An arginine stands over the hydrophobic active-site pocket of this eukaryotic peptidyl-prolyl cis-trans isomerase, offering hydrogen bonds beside a floor of nonpolar side chains. The binder is a helical miniprotein of 70 residues. All structures and binding effects described here are predicted by computation, and none has been measured.

Target: MATSENPRVFFDITLGGEPLGRITFELFADVVPKTAENFRQFCTGESGLKDKFGNPKGYKGSKFHRIIPNFMCQGGDFEKGDGTGSICIWGTKSFEDENFKLKHDQPGLLSMANAGPNTNGSQFFITTVPTPFLDGKHVVFGKVLDGIDVVRKMEHTKTGRRGRDVPDLDVVISQCGEL

Starting binder: MSESERRRRERMRELYEMLRSIRRFMFGRYEFSPEDLEEFFRSFFRYMGLESEEDIEILEEVLRELRRER

The two are predicted to dock like this:
Amino acid sequence: MATSENPRVFFDITLGGEPLGRITFELFADVVPKTAENFRQFCTGESGLKDKFGNPKGYKGSKFHRIIPNFMCQGGDFEKGDGTGSICIWGTKSFEDENFKLKHDQPGLLSMANAGPNTNGSQFFITTVPTPFLDGKHVVFGKVLDGIDVVRKMEHTKTGRRGRDVPDLDVVISQCGEL
Amino acid sequence: MSESERRRRERMRELYEMLRSIRRFMFGRYEFSPEDLEEFFRSFFRYMGLESEEDIEILEEVLRELRRER
Repeated sequence: MATSENPRVFFDITLGGEPLGRITFELFADVVPKTAENFRQFCTGESGLKDKFGNPKGYKGSKFHRIIPNFMCQGGDFEKGDGTGSICIWGTKSFEDENFKLKHDQPGLLSMANAGPNTNGSQFFITTVPTPFLDGKHVVFGKVLDGIDVVRKMEHTKTGRRGRDVPDLDVVISQCGEL
Repeated sequence: MSESERRRRERMRELYEMLRSIRRFMFGRYEFSPEDLEEFFRSFFRYMGLESEEDIEILEEVLRELRRER
């Protein structure tokens, strides 16, 4: 019997400053250990990367900048907040696609956003339907364990006033960490 | 307009809005191919259980429009 379990992490979500609830995730470190560790450390703030005020860089306080109903919710750009930022825990802009063993076959999966092959950084998305056309292009690395109702509330937030698919009211990871 | 026609128009509008949003999913640096979008819509209909003759007609109309463009 394996003696270790996959990590579990959480996001506490606010919408326009109001609590929506907690999402908990399993990270598939048994399949994609490098990708899972990158996400885990940005949840915990362990990466060693610091902002200009000396605070740990990571997902705490960052927002979901792009939400497309019946597709996915995208976030993790704590560098720029608009989808143009990228950094990984190793201090470089990106890292390689670890493998494509896991498929986009259900809602509630965590998968890496990218700009083509081997461009994984900090950005990720949570699927809200199966997205099989992304198989072989995006690395799946986790799943929602609890809080899919929170994801559904995020998914259906109003968008468009600040740009296409940009939430009208900020969807923020107010707290995050490892369970 | 009949209830059926109203439902069809609303479904079509929703699908076209989804198309507009999905095209630039990645960091906005490139667009999904028509083949990728076709695969998405077929998968989405299967997932939603949209299998009636009307659903199939709606899907095929969206796919025809996607192919006609380029």

The arginine is the target's Arg66, and the pocket is lined by Phe71, Met72, Phe125, Leu134 and His138. At the outset, the loop after the binder's first helix places Phe25 in this pocket, while its second helix runs along the target's Phe133 and Val129. Each step mutates the template, meaning the best binder so far.

## Step 1: The loop tyrosine

As a variant of the template, Tyr30→Phe is predicted to be a weaker binder. The tyrosine lies against the target's Gly116, whereas the variant cannot be placed reliably. Only a hydroxyl is removed, so it may matter, although the starting contacts do not show why.

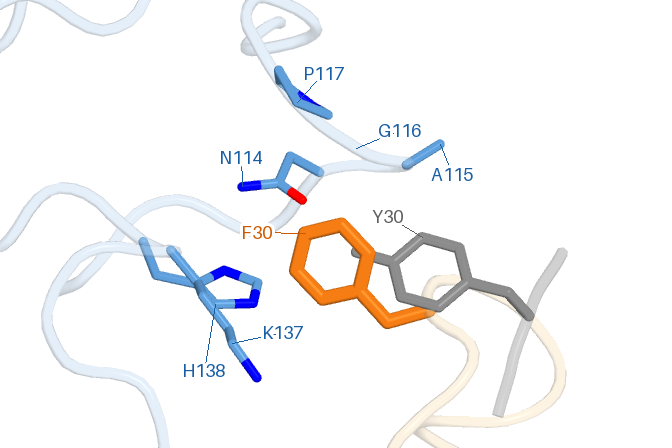
Tyr30→Phe is overlaid on the earlier pose near the target's Gly116 and His138, with the old side chain gray, the new one orange and target residues blue. Only one of the repeated predictions is pictured each time, with dashes for its possible hydrogen bonds; the description keeps to bonds found in a majority of the models.

## Step 2: Positions 24 and 25

If Arg24→Ala and Phe25→Tyr were made together, binding would be expected to suffer severely. Both original residues make backbone hydrogen bonds to the target's Arg66, and Phe25 fills the pocket. The variant has no convincing pose. Burying a hydroxyl among nonpolar groups could be costly, but the two mutations are not separated.

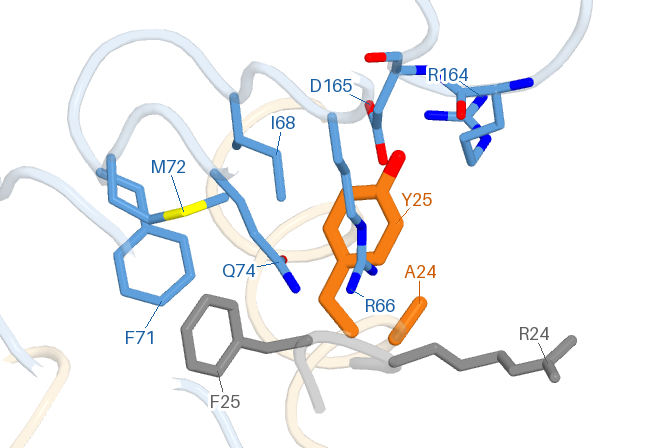
Arg24→Ala and Phe25→Tyr are overlaid on the earlier pose near the target's Arg66, Phe71 and Met72.

## Step 3: Smaller loop residues

The modelled interface after Phe25→Ala and Arg29→Gly is about as stable as before. Ala25 only grazes the target's Arg66 and Ile68, and Gly29 keeps little of the arginine's contact with Ala115. However, the binder's Phe27 now meets the target's Phe71, Met72 and Phe125, suggesting that one ring can replace another in the pocket.

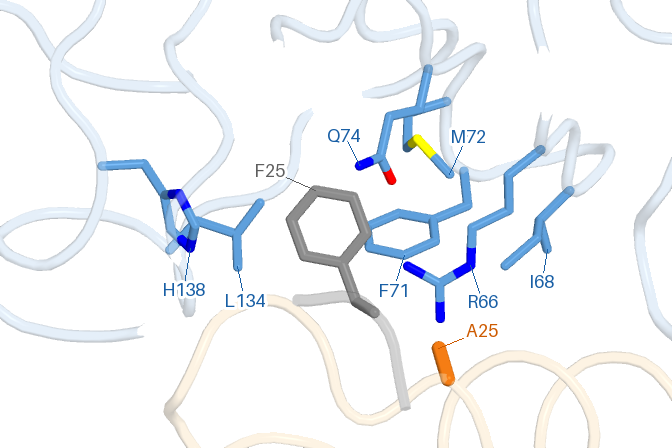
Phe25→Ala is shown with the target's Arg66, Ile68, Phe71 and Met72.

## Step 4: Both helices and the loop

Combining Glu17→Gln, Phe25→Ala and Phe40→Tyr gives a much weaker predicted binder, with no dependable pose. The mutations remove the charge paired with the target's Arg164, take a ring from the pocket and add a hydroxyl beside its Phe133. Ala25 is tolerated in step 3, so the other mutations or the combination may be responsible.

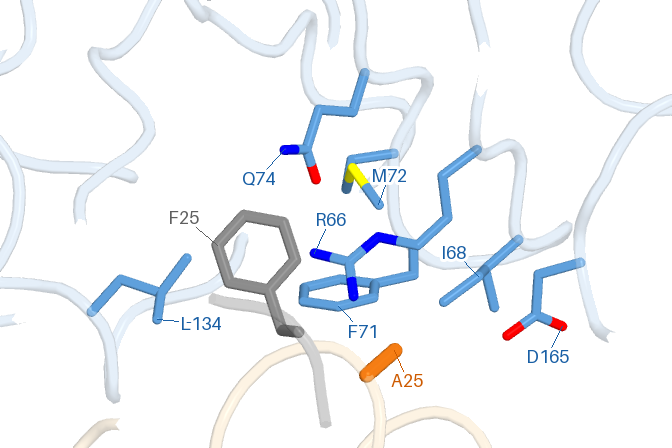
Phe25→Ala is shown with the target's Arg66, Phe71 and Leu134.

## Step 5: Position 18

With Met18→Leu, predicted binding improves, and this variant becomes the template. Both side chains rest on the target's Asn70, but leucine is less flexible and may settle the helix better. Elsewhere, the binder's Arg29 gains a hydrogen bond to the backbone of the target's Asn114.

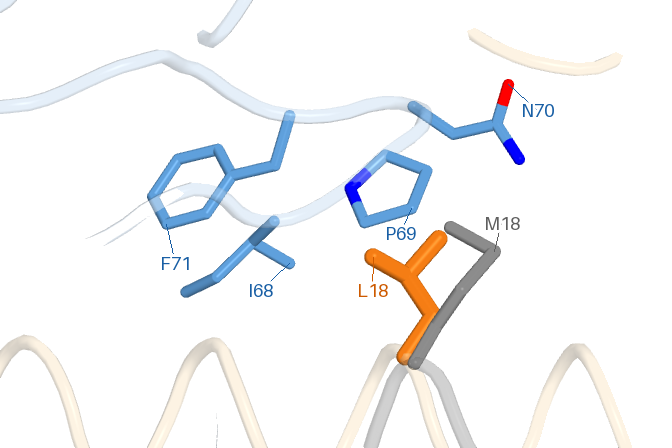
Met18→Leu is shown beside the target's Ile68, Pro69, Asn70 and Phe71.

## Step 6: Alanine, arginine and proline

The interface after Leu18→Ala, Tyr30→Arg and Phe40→Pro is computed to be less stable. Ala18 falls short of the target's Asn70. Arg30 gives up the tyrosine's packing on the target's Gly116, Pro117 and Lys137, and its hydrogen bond to the Lys137 backbone. Pro40 still touches the target's Phe133, but proline may strain the helix. Any of these could contribute.

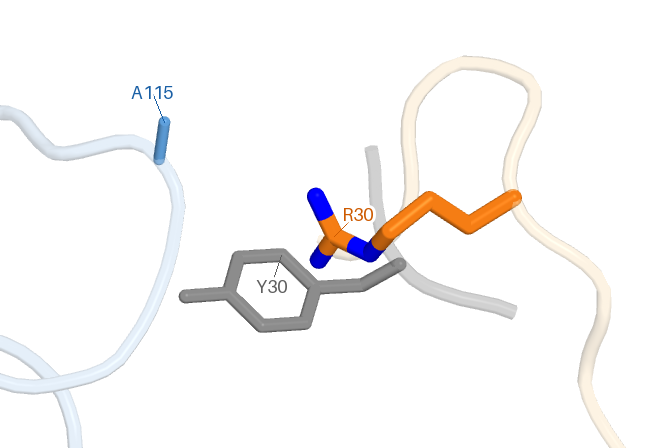
Tyr30→Arg is shown near the target's Ala115, with the old binder overlaid on the new pose.

## Step 7: Methionine and lysine

A variant carrying Leu18→Met and Arg29→Lys is predicted to bind about as well as the template, which stays. Met18 keeps contact with the target's Asn70, while Lys29 loses the arginine's hold on Asn114 and Ala115. The pose shifts, bringing the binder's Asp36 and Glu39 against the target's Phe133, which may compensate. Leucine's advantage thus seems to depend on context.

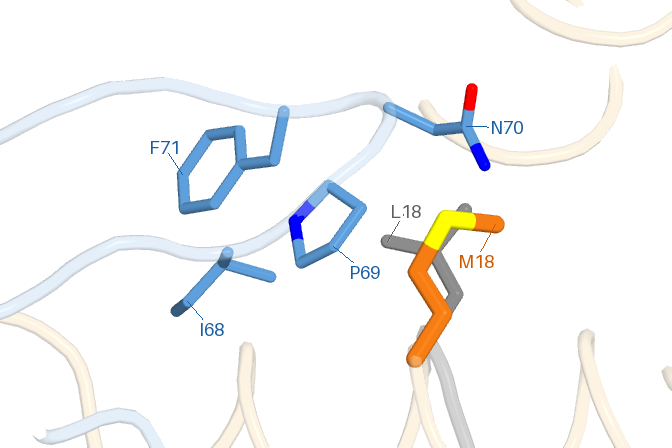
Leu18→Met is shown beside the target's Asn70 and Phe71.

## Step 8: Tryptophan at position 44

If Phe44→Trp were made, the model suggests that binding would be compromised. The phenylalanine sits against the target's Asn70 and Val129, whereas the variant's placement is uncertain. The bulkier indole may not fit this space.

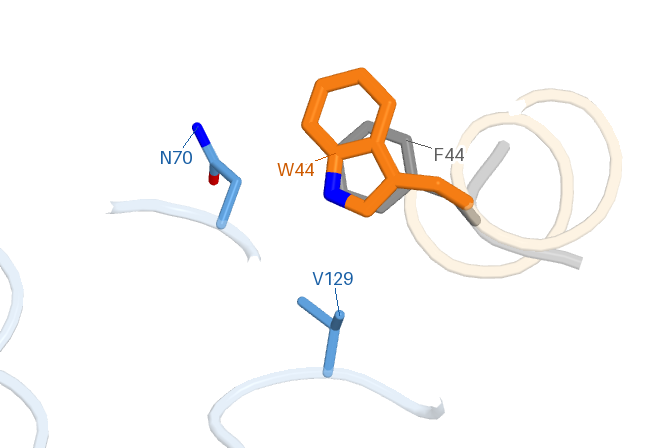
Phe44→Trp is shown with the target's Asn70 and Val129.

## Step 9: Positions 17, 30 and 44

After Glu17→Gln, Tyr30→Leu and Phe44→Ile, the predicted interface is less stable, and no clear pose emerges. The variant lacks the charge facing the target's Arg164, the tyrosine that bonds to its Lys137 backbone and the ring on its Val129. No single cause can be assigned, though every replacement of Tyr30 so far accompanies a predicted loss.

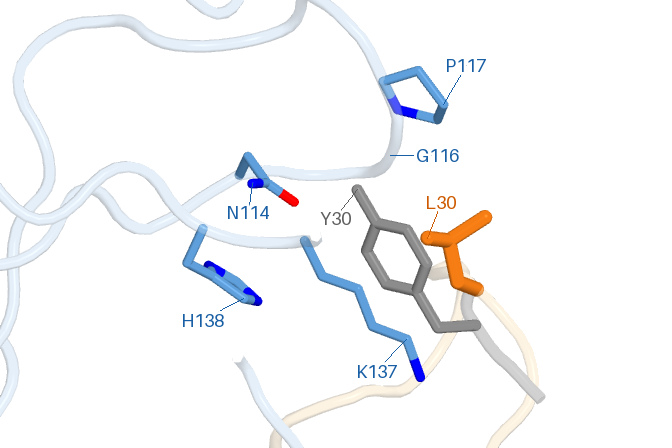
Tyr30→Leu is shown near the target's Gly116, Pro117 and Lys137.

## Step 10: Tyrosine at position 44

Phe44→Tyr yields an equally effective binder in the model and is not retained. The ring still meets the target's Asn70 and Val129, while backbone hydrogen bonds are gained at its Arg66 and one is lost at its Asn114. This position apparently accepts a hydroxyl more readily than a second ring.

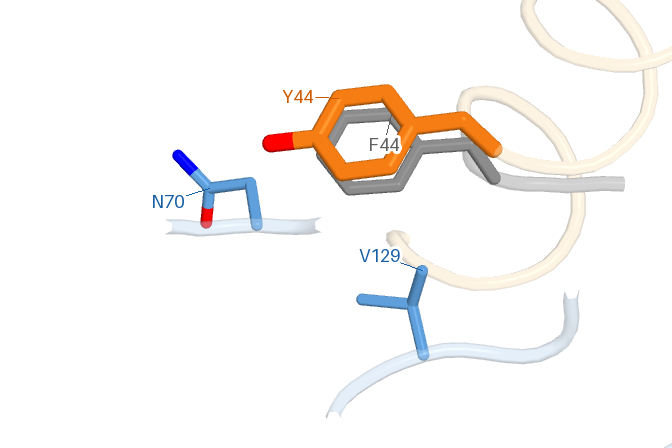
Phe44→Tyr is shown with the target's Asn70 and Val129.

## Step 11: Proline in the loop

Making Met26→Pro would be expected to improve binding, and the mutation joins the template. Methionine touches the target's Leu134, whereas proline lies against Asn114 and His138. The binder's Ser21 gains a backbone hydrogen bond to the target's Arg66, although Arg29 and Tyr30 lose hydrogen bonds. Proline may stiffen the loop in a useful shape, and it suits an enzyme that recognizes prolyl peptides.

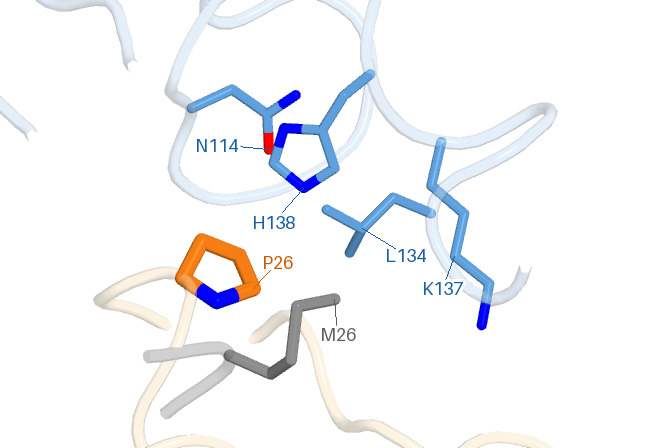
Met26→Pro is shown among the target's Asn114, Leu134 and His138.

## Step 12: Two leucines and an alanine

The modelled interface after Ile22→Leu, Arg24→Ala and Phe44→Leu is more stable, and all three are kept. Leu22 retains the target's Phe71 but leaves Phe133, and Leu44 retains Val129 but leaves Asn70. The binder's Phe40 now also reaches Phe71. Ala24 gives up a backbone hydrogen bond to the target's Arg66 but removes a positive charge near its Arg164. Reduced repulsion and repacking may each help.

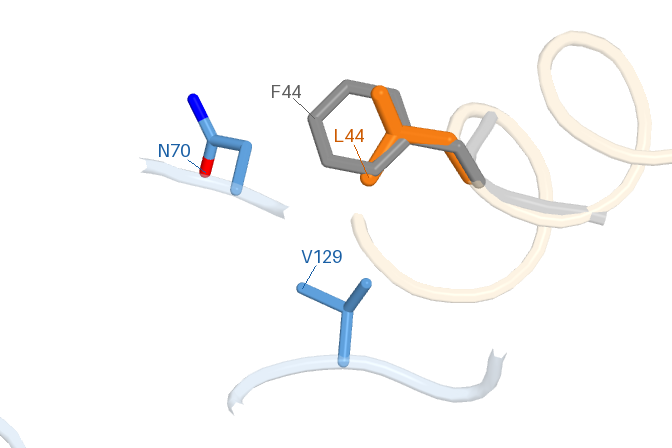
Phe44→Leu is shown with the target's Asn70 and Val129.

## Step 13: Serine, glycine and histidine

With Glu17→Ser, Arg29→Gly and Phe40→His, the variant is a stronger predicted binder and becomes the template. Ser17 abandons the salt bridge to the target's Arg164, and Gly29, like the arginine, only brushes the region around its Ala115. His40 loses the target's Phe71 and Val129 but keeps Phe133, touches Thr131 and hydrogen-bonds to the Asn70 backbone. A ring that both packs and bonds is an attractive explanation, though it is not tested alone.

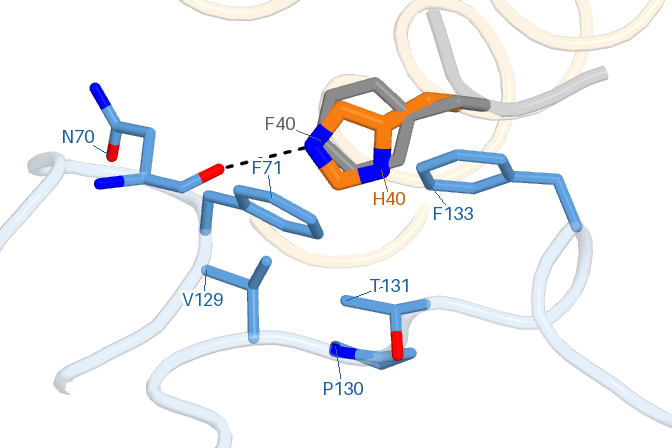
Phe40→His is shown among the target's Asn70, Thr131 and Phe133.

## Step 14: Positions 27, 36 and 47

If Phe27→Arg, Asp36→Ser and Tyr47→Phe were introduced, predicted binding would decline. By now Phe27 occupies the pocket, against the target's Met72, Phe125, Leu134 and His138, whereas Arg27 merely skims its Asp82. Ser36 loses a salt bridge to the target's Lys137, and Phe47 keeps its packing but loses a hydrogen bond to Arg152. Losing the pocket ring is a likely cost, inseparable here from the polar losses.

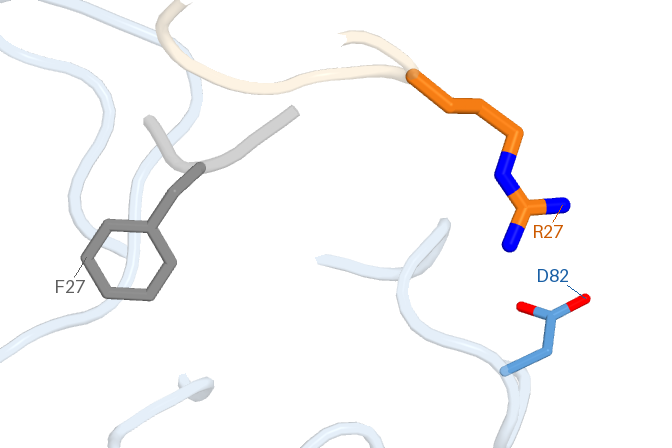
Phe27→Arg is shown near the target's Asp82, with the old binder overlaid on the new pose.

## Step 15: Positions 18, 25 and 28

The interface after Leu18→Met, Phe25→Leu and Gly28→Ala is computed to be far less stable. Met18 packs against the target's Asn70, and Leu25 exchanges packing on Arg66 for a backbone hydrogen bond. Gly28 bonds backbone to backbone with the target's Gly116, whereas Ala28 just grazes Ala115. The loop may need a conformation that favors glycine, but this mutation is not isolated.

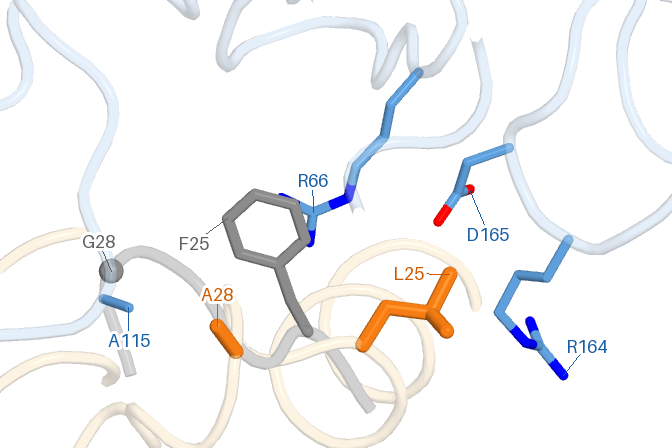
Gly28→Ala and Phe25→Leu are shown near the target's Arg66 and Ala115, with the old binder overlaid on the new pose.

## Step 16: Position 16

As a variant of the template, Tyr16→Arg is predicted to bind about equally well and is not kept. Neither residue makes lasting contact with the target, which probably explains the tolerance.

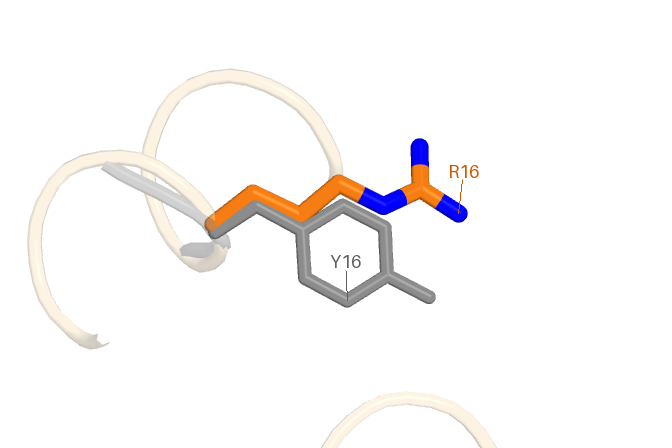
Tyr16→Arg is shown with no target residue close enough to be drawn.

## Step 17: Histidine at position 25

Phe25→His would be expected to leave binding essentially untouched, and the template stays. Packing on the target's Arg66 gives way to a backbone hydrogen bond with it. With the binder's Phe27 in the pocket, position 25 seems less demanding.

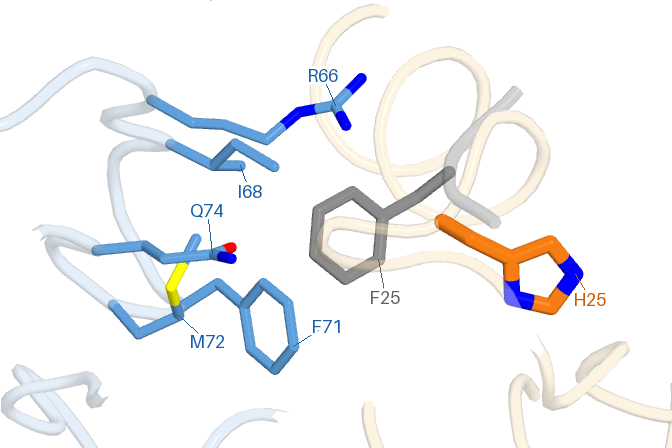
Phe25→His is shown near the target's Arg66, Ile68 and Phe71.

## Step 18: Positions 25 and 69

The modelled interface after Phe25→Ala and Glu69→Gly is more stable, and both are kept. Ala25 leaves the target's Arg66, and the binder's position 69 has no steady contact before or after. The binder's Pro26 now hydrogen-bonds through its backbone to Arg66 and packs on the target's Ile68, while Phe27 reaches Gln74. Tyr30 loses packing on the target's Gly116 and Lys137. Removing the ring may let the loop seat better, though a contribution from Gly69 cannot be excluded.

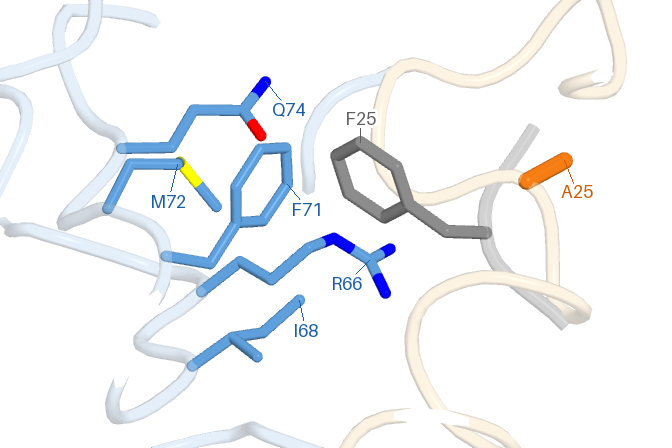
Phe25→Ala is shown near the target's Arg66, Ile68 and Gln74.

## What the target wants

The design from step 18 is the best overall, predicted to bind far better than the start and with a confidently modelled interface.

Final binder: MSESERRRRERMRELYSLLRSLRAAPFGGYEFSPEDLEEHFRSLFRYMGLESEEDIEILEEVLRELRRGR

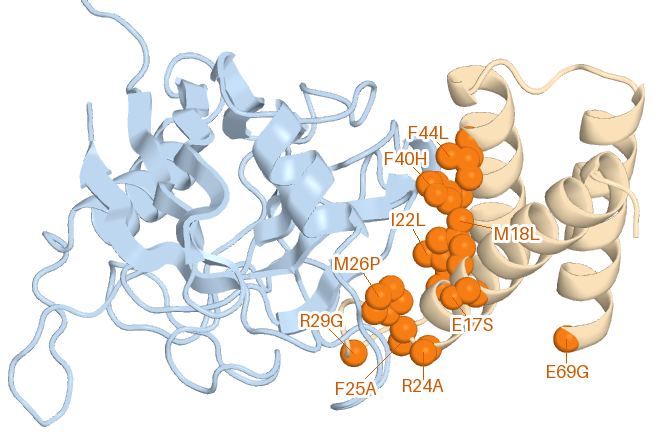
The final complex shows the target in pale blue, the binder in pale orange and side chains that differ from the start as orange spheres.

The predictions favor one phenylalanine in the pocket, here the binder's Phe27, preceded by Pro26 with its backbone bonded to the target's Arg66. They favor a small residue at binder position 25 in this arrangement, glycine at 28 and tyrosine at 30, which ends up hydrogen-bonded to the target's His138.

Around the pocket, the favored binder sets Leu18, Leu22, Phe32 and Leu44 against the target's Asn70, Phe71, Phe133 and Val129. Its polar links run from Ser21 to the target's Asp165, Asp36 to Lys137, His40 to the Asn70 backbone and Tyr47 to Arg152. The salt bridge to the target's Arg164 appears dispensable.

The predictions argue most directly against tryptophan at binder position 44 and against removing the Tyr30 hydroxyl. More tentatively, since these mutations come in groups, they disfavor a charged or hydroxyl-bearing residue in place of the pocket phenylalanine, a side chain at 28 and proline at 40.